Refining a minibinder against a cyanobacterial nucleotidyltransferase domain

The target is a nucleotidyltransferase domain-containing protein from Cyanophyceae: MLKTATLTAECLQNMTDTIVSEVDPDKVILFGSHARGEANQQSDVDLLVVTTQPFGPQNSRRGMAARLGRSLSRFLIPTDILLYTTEEVEAWQGSRNHVITQAMKEGQVLYERSRSGQGSTASSLS

The starting design is a 64-residue minibinder: SEEDDFYFGLYLARRLGKFILKSEAESIVRRAYAAERAGIPLYDFFKKNLPPEIFAEIEVQLLN

Predicted structure:
């Protein structure tokens, strides 16, 4: 296992841009220890990626997860990605202990699609 | 493809490593893929071989 790189705002922005390019999502949300300001050198970057399109035979969840893992591997930072559709996120609302609820509650929005078209990546990481 | 399986396997092991030891996560993922080569879908293997509360954490990611 390679030594993990330190997560900088620039790295996180580049990772977000890569995800947007690959998936064209509704949202990308950072959650977990990095979002809470509790991360250390061994912490995963926890990302929720919310897609608008349903998964199917030509656009499988397994395939998209693999593609994102491949495209993000160059950043040398352990990344834990949750892939859900907008419909799935809505269906899980009200589940108090589900990871989606945690991510929506504590998360930092890195990218959100605008109502009129392509979204923009959130520019500020405090 | 083999490359897709490699990266999805890493993805699953990382997900499971949140809930079980990383070595155990790697082991069960290797066993899942061996079972898949023998005709057992990943969904069915993990449902049978993980505690229900841990399976629930990865279940959606195993759906198409």
């Amino acid at each position: 296992m390679l030594k993990t790189a330190t997560l900088t705002a620039e790295c996180l922005q580049n990772m977000t841009d890569t995800i947007v390019s690959e998936v064209d999502p509704d949202k990308v949300i950072l959650f977990g220890s990095h979002a809470r300001g509790e991360a250390n050198q061994q912490s995963d970057v926890d990302l929720l990626v919310v897609t608008t399109q349903p998964f199917g035979p030509q656009n499988s969840r397994r395939g998209m997860a693999a593609r994102l893992g491949r495209s993000l591997s160059r950043f040398l930072i352990p990344t834990d990605i949750l892939l859900y559709t907008t419909e799935e996120v809505e269906a899980w609302q009200g589940s108090r202990n589900h990871v989606i609820t945690q991510a929506m509650k504590e998360g930092q929005v890195l990218y959100e699609r605008s109502r009129s078209g392509q979204g923009s990546t959130a520019s500020s990481l405090s | 493809s083999e490359e897709d399986d490699f990266y999805f396997g890493l993805y699953l092991a990382r997900r499971l490593g949140k809930f079980i030891l990383k070595s155990e996560a790697e082991s069960i993922v290797r066993r899942a893929y061996a079972a898949e080569r023998a005709g057992i879908p990943l969904y069915d293997f993990f449902k049978k071989n993980l505690p229900p509360e841990i399976f629930a954490e990865i279940e959606v990611q195993l759906l198409n």

The site on the target has a helical side, where R61, R62 and R70 lie among the small residues A65, A66 and G69. Beside it, strands present the acidic D44, D46 and D80 and the largely hydrophobic stretch from I81 to Y84. The binder's first helix spans both surfaces, while its C-terminal end reaches the target loop around G56. All structures and binding effects described here are computed, not measured.

The first step, E3D in the binder's first helix, is predicted to leave the stability of the complex about unchanged. E3 lies against target R70 and forms a salt bridge with it, whereas the shorter aspartate only grazes it. This ion pair seems dispensable, perhaps because binder D4 also pairs with R70. The starting design is kept.

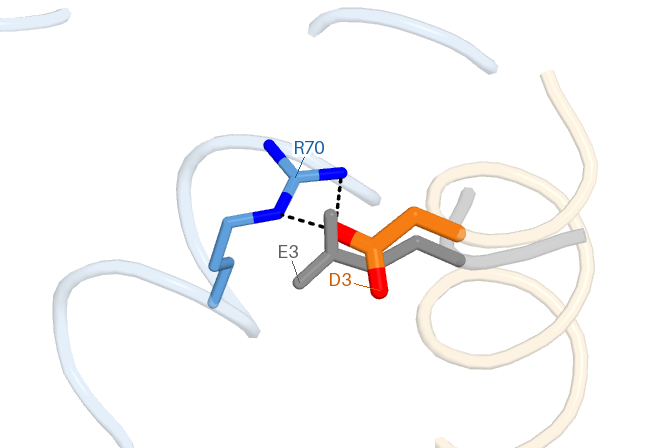
E3D beside target R70, with the old side chain in gray, the new one in orange and target residues in blue. The close-ups each come from a single predicted structure, whose polar contacts are dashed; the text counts only contacts that most of the models share.

Next come E36D in the second helix and E57N in the fourth, which together are predicted to destabilize the complex. Binder E36 forms a salt bridge with target R62, and aspartate loses it. Position 57 has no lasting target contact in either form. The lost bridge is the likelier cause, though this step cannot separate the mutations.

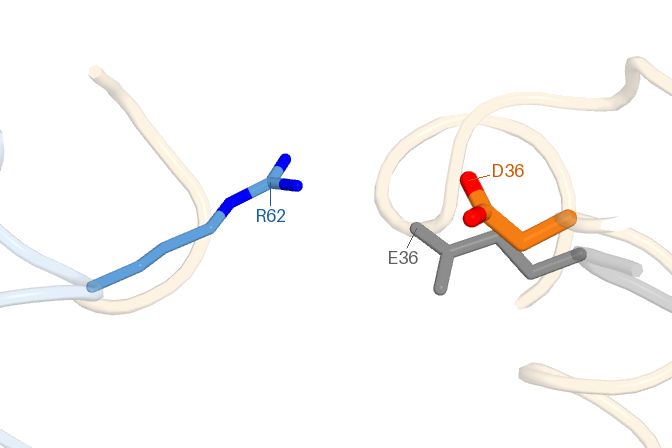
E36D with target R62.

Q61D, in the fourth helix, is also predicted to be destabilizing. The glutamine hydrogen bonds to the backbone of target L83, while aspartate only skims target R61 and Y84. A shorter side chain with no hydrogen bond donor is probably a poor partner for this strand.

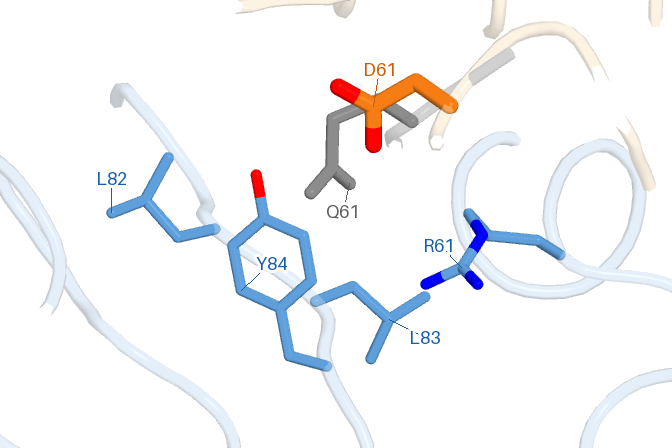
Q61D among target R61, L82, L83 and Y84.

Trimming a first-helix ring with Y7A is predicted to destabilize the complex. The tyrosine covers target A66, G69 and R70, but alanine reaches only A66, and binder E3 loses its hold on R70 as well. Small residues on a helix leave a shallow surface that a broad ring can fill, which may explain the cost.

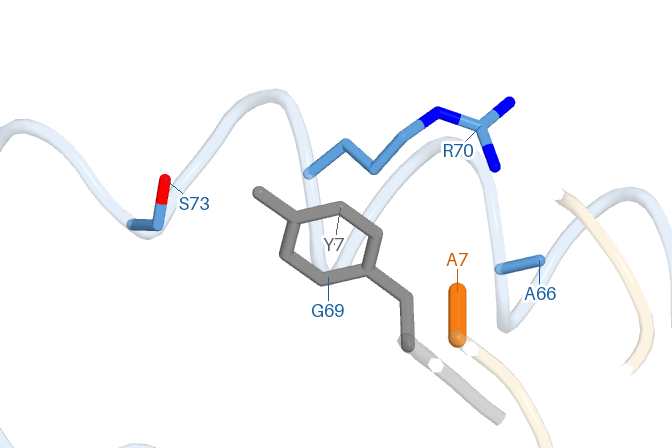
Y7A facing target A66, G69, R70 and S73.

Combining Y7F with K18Y gives a complex predicted to be less stable. Phenylalanine preserves the contacts of Y7. Farther along the first helix, K18 forms salt bridges with target D44, D46 and D80, and tyrosine trades them for a faint touch on D46. Removing a positive charge from this acidic cluster is the plausible cause, although neither mutation is tested alone.

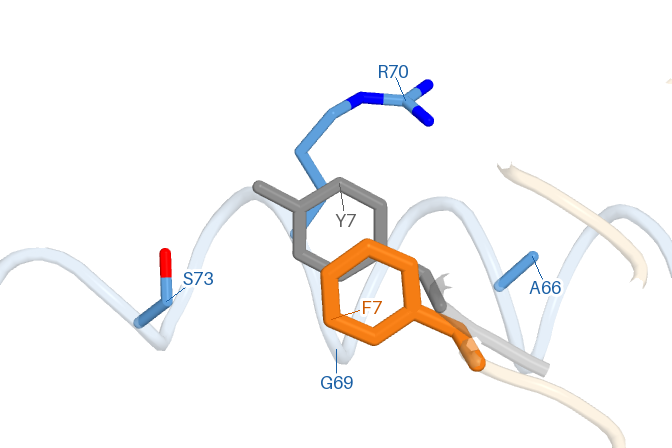
Y7F with target A66, G69, R70 and S73.

Y11R, in the middle of the first helix, is predicted to destabilize the complex. Arginine still rests against target A65 and I81 but lacks the tyrosine's hydrogen bond to the I81 backbone. That loss could matter, as could placing a long, charged side chain on a nonpolar patch.

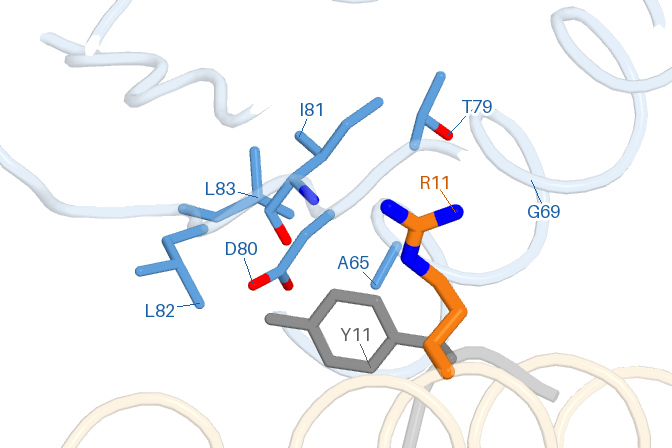
Y11R near target A65, G69 and the stretch from T79 to L83.

The next step pairs Y7F with N64H, and the prediction is again destabilization. The ring at position 7 keeps its contacts. At the binder's C terminus, N64 nestles against target G56 and S60 and hydrogen bonds to the G56 backbone, whereas histidine only brushes target F55, S60 and R61. The compact amide may fit this loop better, but a cost from Y7F cannot be excluded. The starting sequence remains the best design so far.

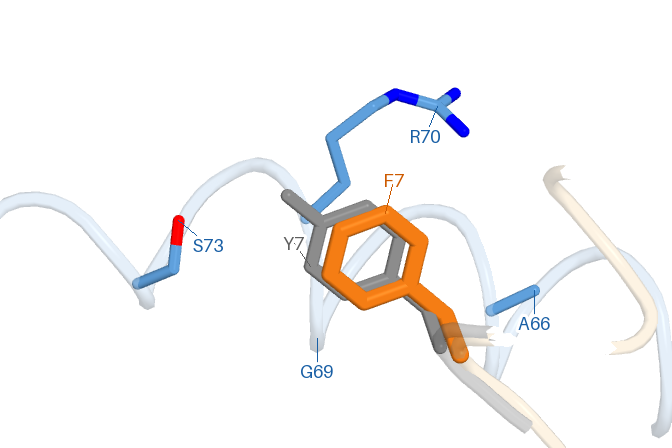
Y7F against target A66, G69, R70 and S73.

F8Y adds a hydroxyl to a first-helix ring and is predicted to stabilize the complex. Both rings lie against target R62 and A65, so the local contacts do not explain the gain. Elsewhere, binder N64 gains a hydrogen bond to the backbone of target R61, which may help. Binder V60 also meets target W92, but it does so in several destabilized variants too. F8Y is carried forward.

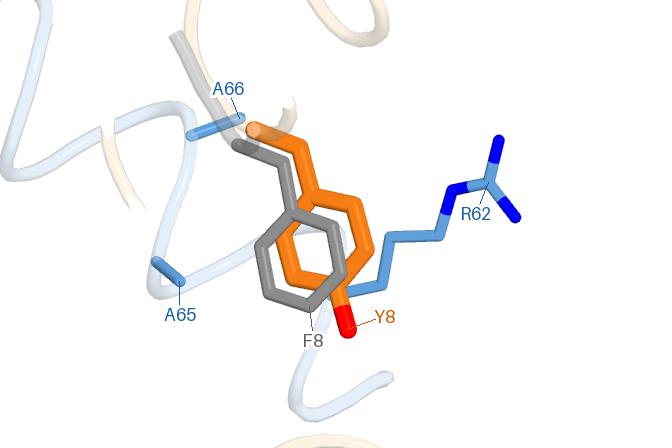
F8Y beside target R62, A65 and A66.

On this background, Y11N and I40T together are predicted to stabilize the complex further. Asparagine gives up target A65 but keeps both the contact with I81 and the hydrogen bond to its backbone. Binder Y7 now extends to target S73, and binder Q61 to target L82, so a smaller residue at position 11 may let the binder settle differently. Position 40, in a loop, makes no steady target contact before or after, yet its contribution cannot be ruled out. Both mutations join the best design so far.

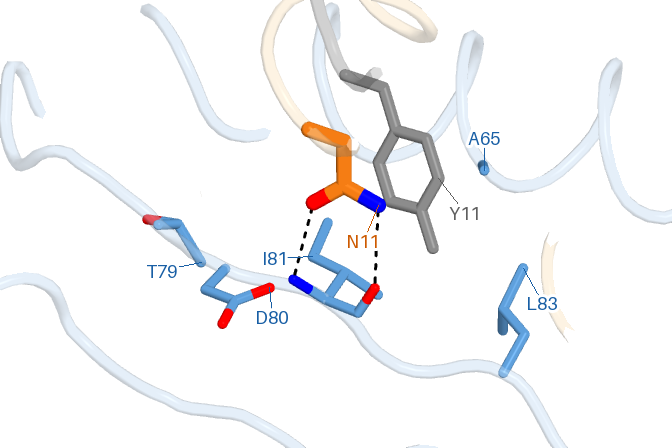
Y11N with target A65, T79, D80, I81 and L83.

Introducing E3R and Y8R is predicted to destabilize the complex severely. E3 had paired with target R70 and Y8 had leaned on target R62 and A65, but the variant cannot be placed reliably, so its contacts are unknown. Repulsion between the new arginines and those of the target helix is a reasonable guess.

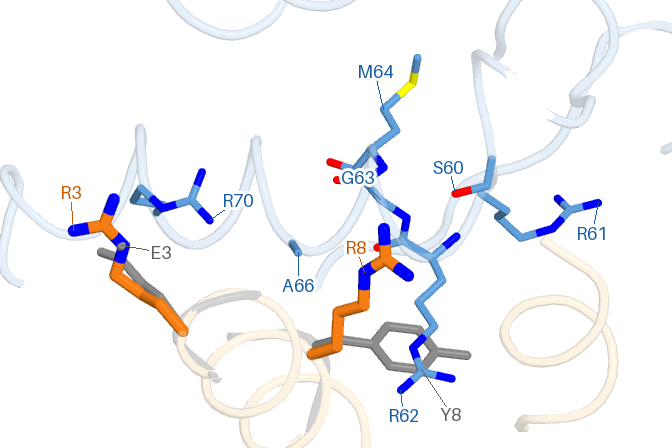
Y8R and E3R laid onto the earlier design's pose, with target residues including R61, R62, A66 and R70.

Changing the same positions with E3N and Y8E also brings a large predicted destabilization, again with no trustworthy binding geometry. Glutamate might seem a natural partner for target R62, so repulsion is unlikely to explain both results. Both variants lose the ring at position 8 and the acid at position 3.

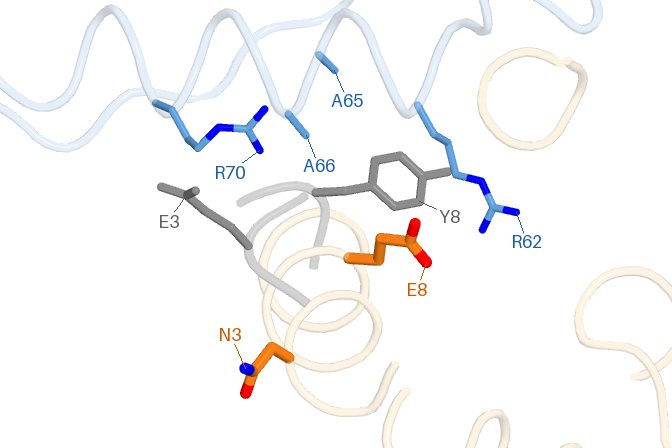
Y8E and E3N with target R62, A65, A66 and R70.

L42Y, in the third helix, is predicted to make the complex less stable. Leucine hardly reaches target R62, while tyrosine presses against it, so added contact need not mean added stability. The ring might crowd an arginine already engaged by binder D5, Y8 and E36, though the contacts show no clear cause.

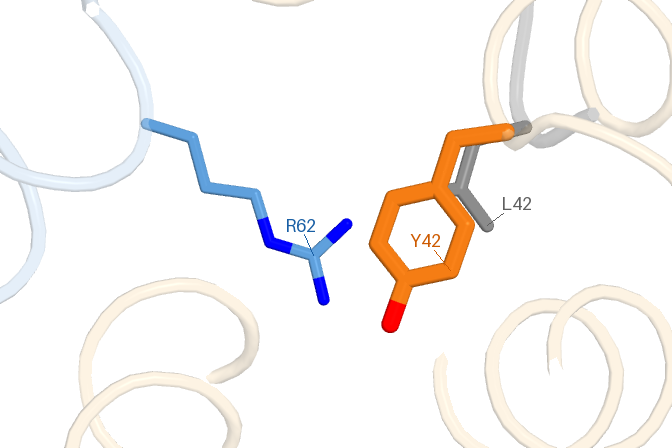
L42Y next to target R62.

With N11A, predicted stability stays about the same. Alanine loses the contact and backbone hydrogen bond with target I81. Binder Y7 slips off target S73 and binder R15 sits less closely on target D80, while binder R14 gains contact with target T79. The hydrogen bond therefore appears dispensable here, which suggests that Y11R suffers more from its charge or shape. N11 is retained.

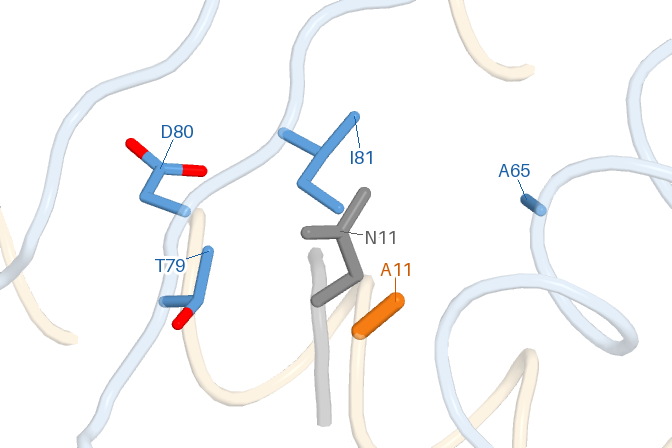
N11A near target A65, T79, D80 and I81.

The single mutation Y8M is predicted to destabilize the complex greatly. With the ring that lay on target R62 and A65 replaced, the binder has no dependable placement. Methionine is hydrophobic but flexible, so this position probably needs a flat aromatic face, an inference that also fits the variants carrying Y8R and Y8E.

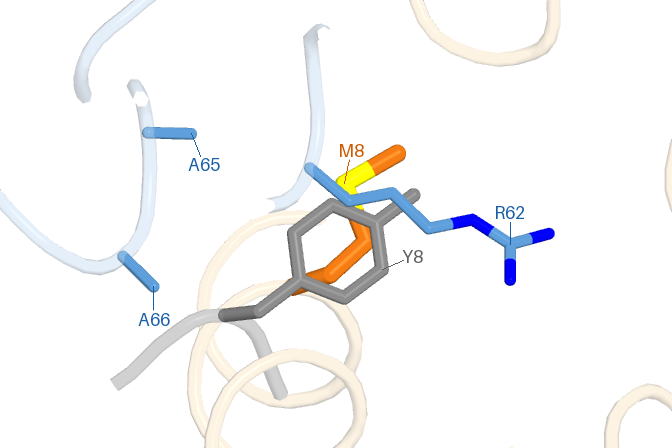
Y8M with target R62, A65 and A66.

Y7W is predicted to be roughly neutral. Tryptophan covers target A66, G69, R70 and S73 just as tyrosine does. The patch seems to accept a larger ring without rewarding it, and Y7 stays.

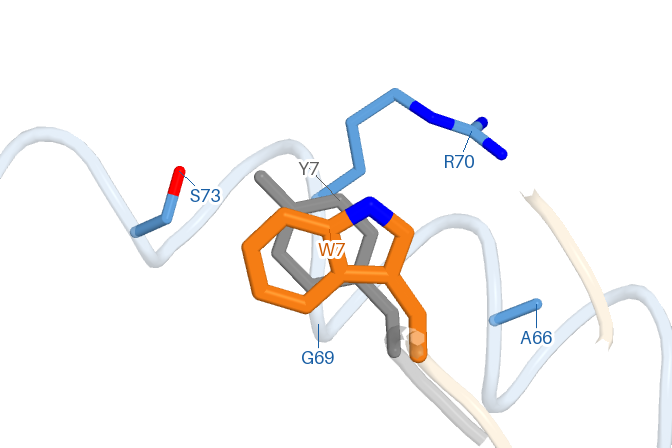
Y7W over target A66, G69, R70 and S73.

In the binder's C-terminal loop, L63Q is predicted to stabilize the complex. Either residue hydrogen bonds to target R61 through its own backbone, and the new contact is next door, between binder N64 and target F55. A polar side chain may suit this position better and let the tail settle against the target loop. L63Q is added to the best design so far.

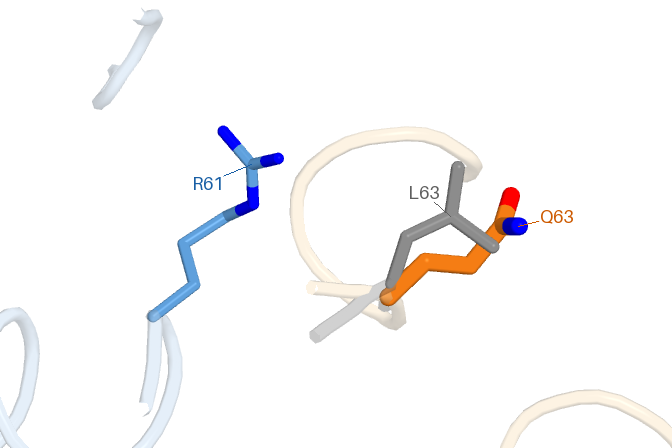
L63Q beside target R61.

E36D, now made alone, is predicted to destabilize the complex strongly. The salt bridge to target R62 disappears, and binder Y7 loses touch with target S73. Since the charge is unchanged, the likely problem is reach. The same shortening that is tolerated at position 3 is costly here, so E36 is kept.

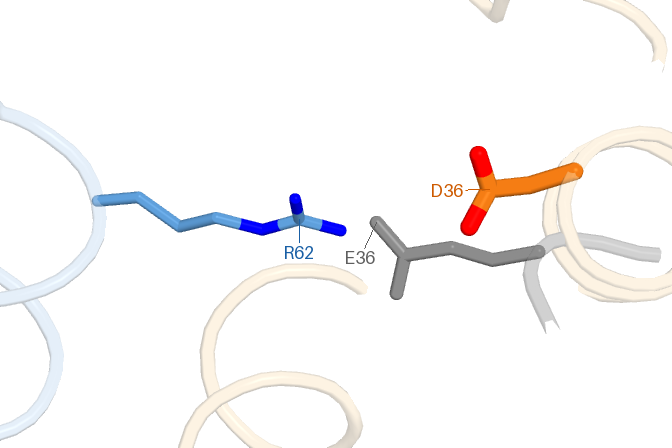
E36D facing target R62.

For Y7K, the prediction is a large destabilization. Lysine still lies along target A66, G69 and R70 and loses only S73, which seems too little to explain the effect. More probably, a thin, flexible chain substitutes poorly for a ring, and its positive charge is unwelcome beside R70.

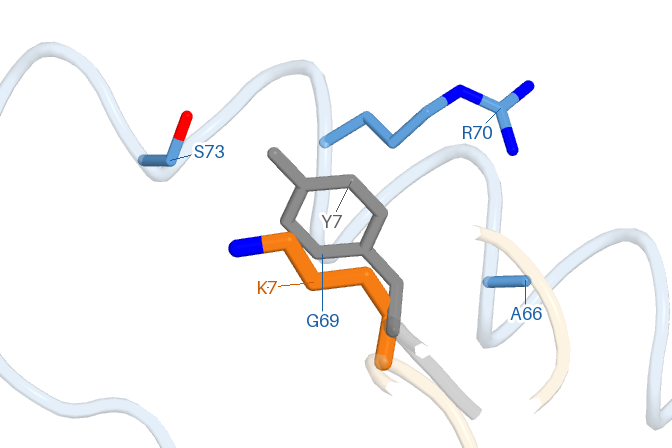
Y7K with target A66, G69, R70 and S73.

The best design overall carries F8Y, Y11N, I40T and L63Q. Its interface is modelled with confidence, and its complex is predicted to be far more stable than the starting one.

Its sequence is: SEEDDFYYGLNLARRLGKFILKSEAESIVRRAYAAERAGTPLYDFFKKNLPPEIFAEIEVQLQN

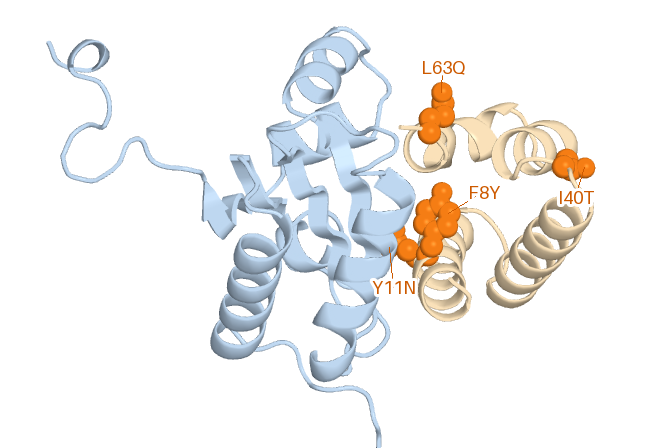
The final complex, with the target in pale blue, the binder in pale orange and the side chains changed by F8Y, Y11N, I40T and L63Q as orange spheres.

Against this target, the predictions favor aromatic rings on the helical side of the site. Binder position 8 does best with tyrosine against target R62 and A65, and position 7 takes tyrosine or tryptophan over target A66, G69, R70 and S73. Around them, binder acids meet the target's arginines: D4 pairs with R70, and D5 and E36 with R62. Position 36 appears to need the full length of glutamate, while position 3 is more forgiving.

Along the strands, the favored design holds binder R15 and K18 against the target's acidic cluster and has a small, uncharged residue at position 11, where asparagine and alanine do about equally well. Toward the binder's C terminus, the predictions favor neutral amides: Q61 and N64 hydrogen bonding to the target backbone, and glutamine at position 63. They argue against removing either ring, shortening E36, putting aspartate at position 61 or tyrosine at position 42, and bringing positive charge toward the target's arginine-rich helix.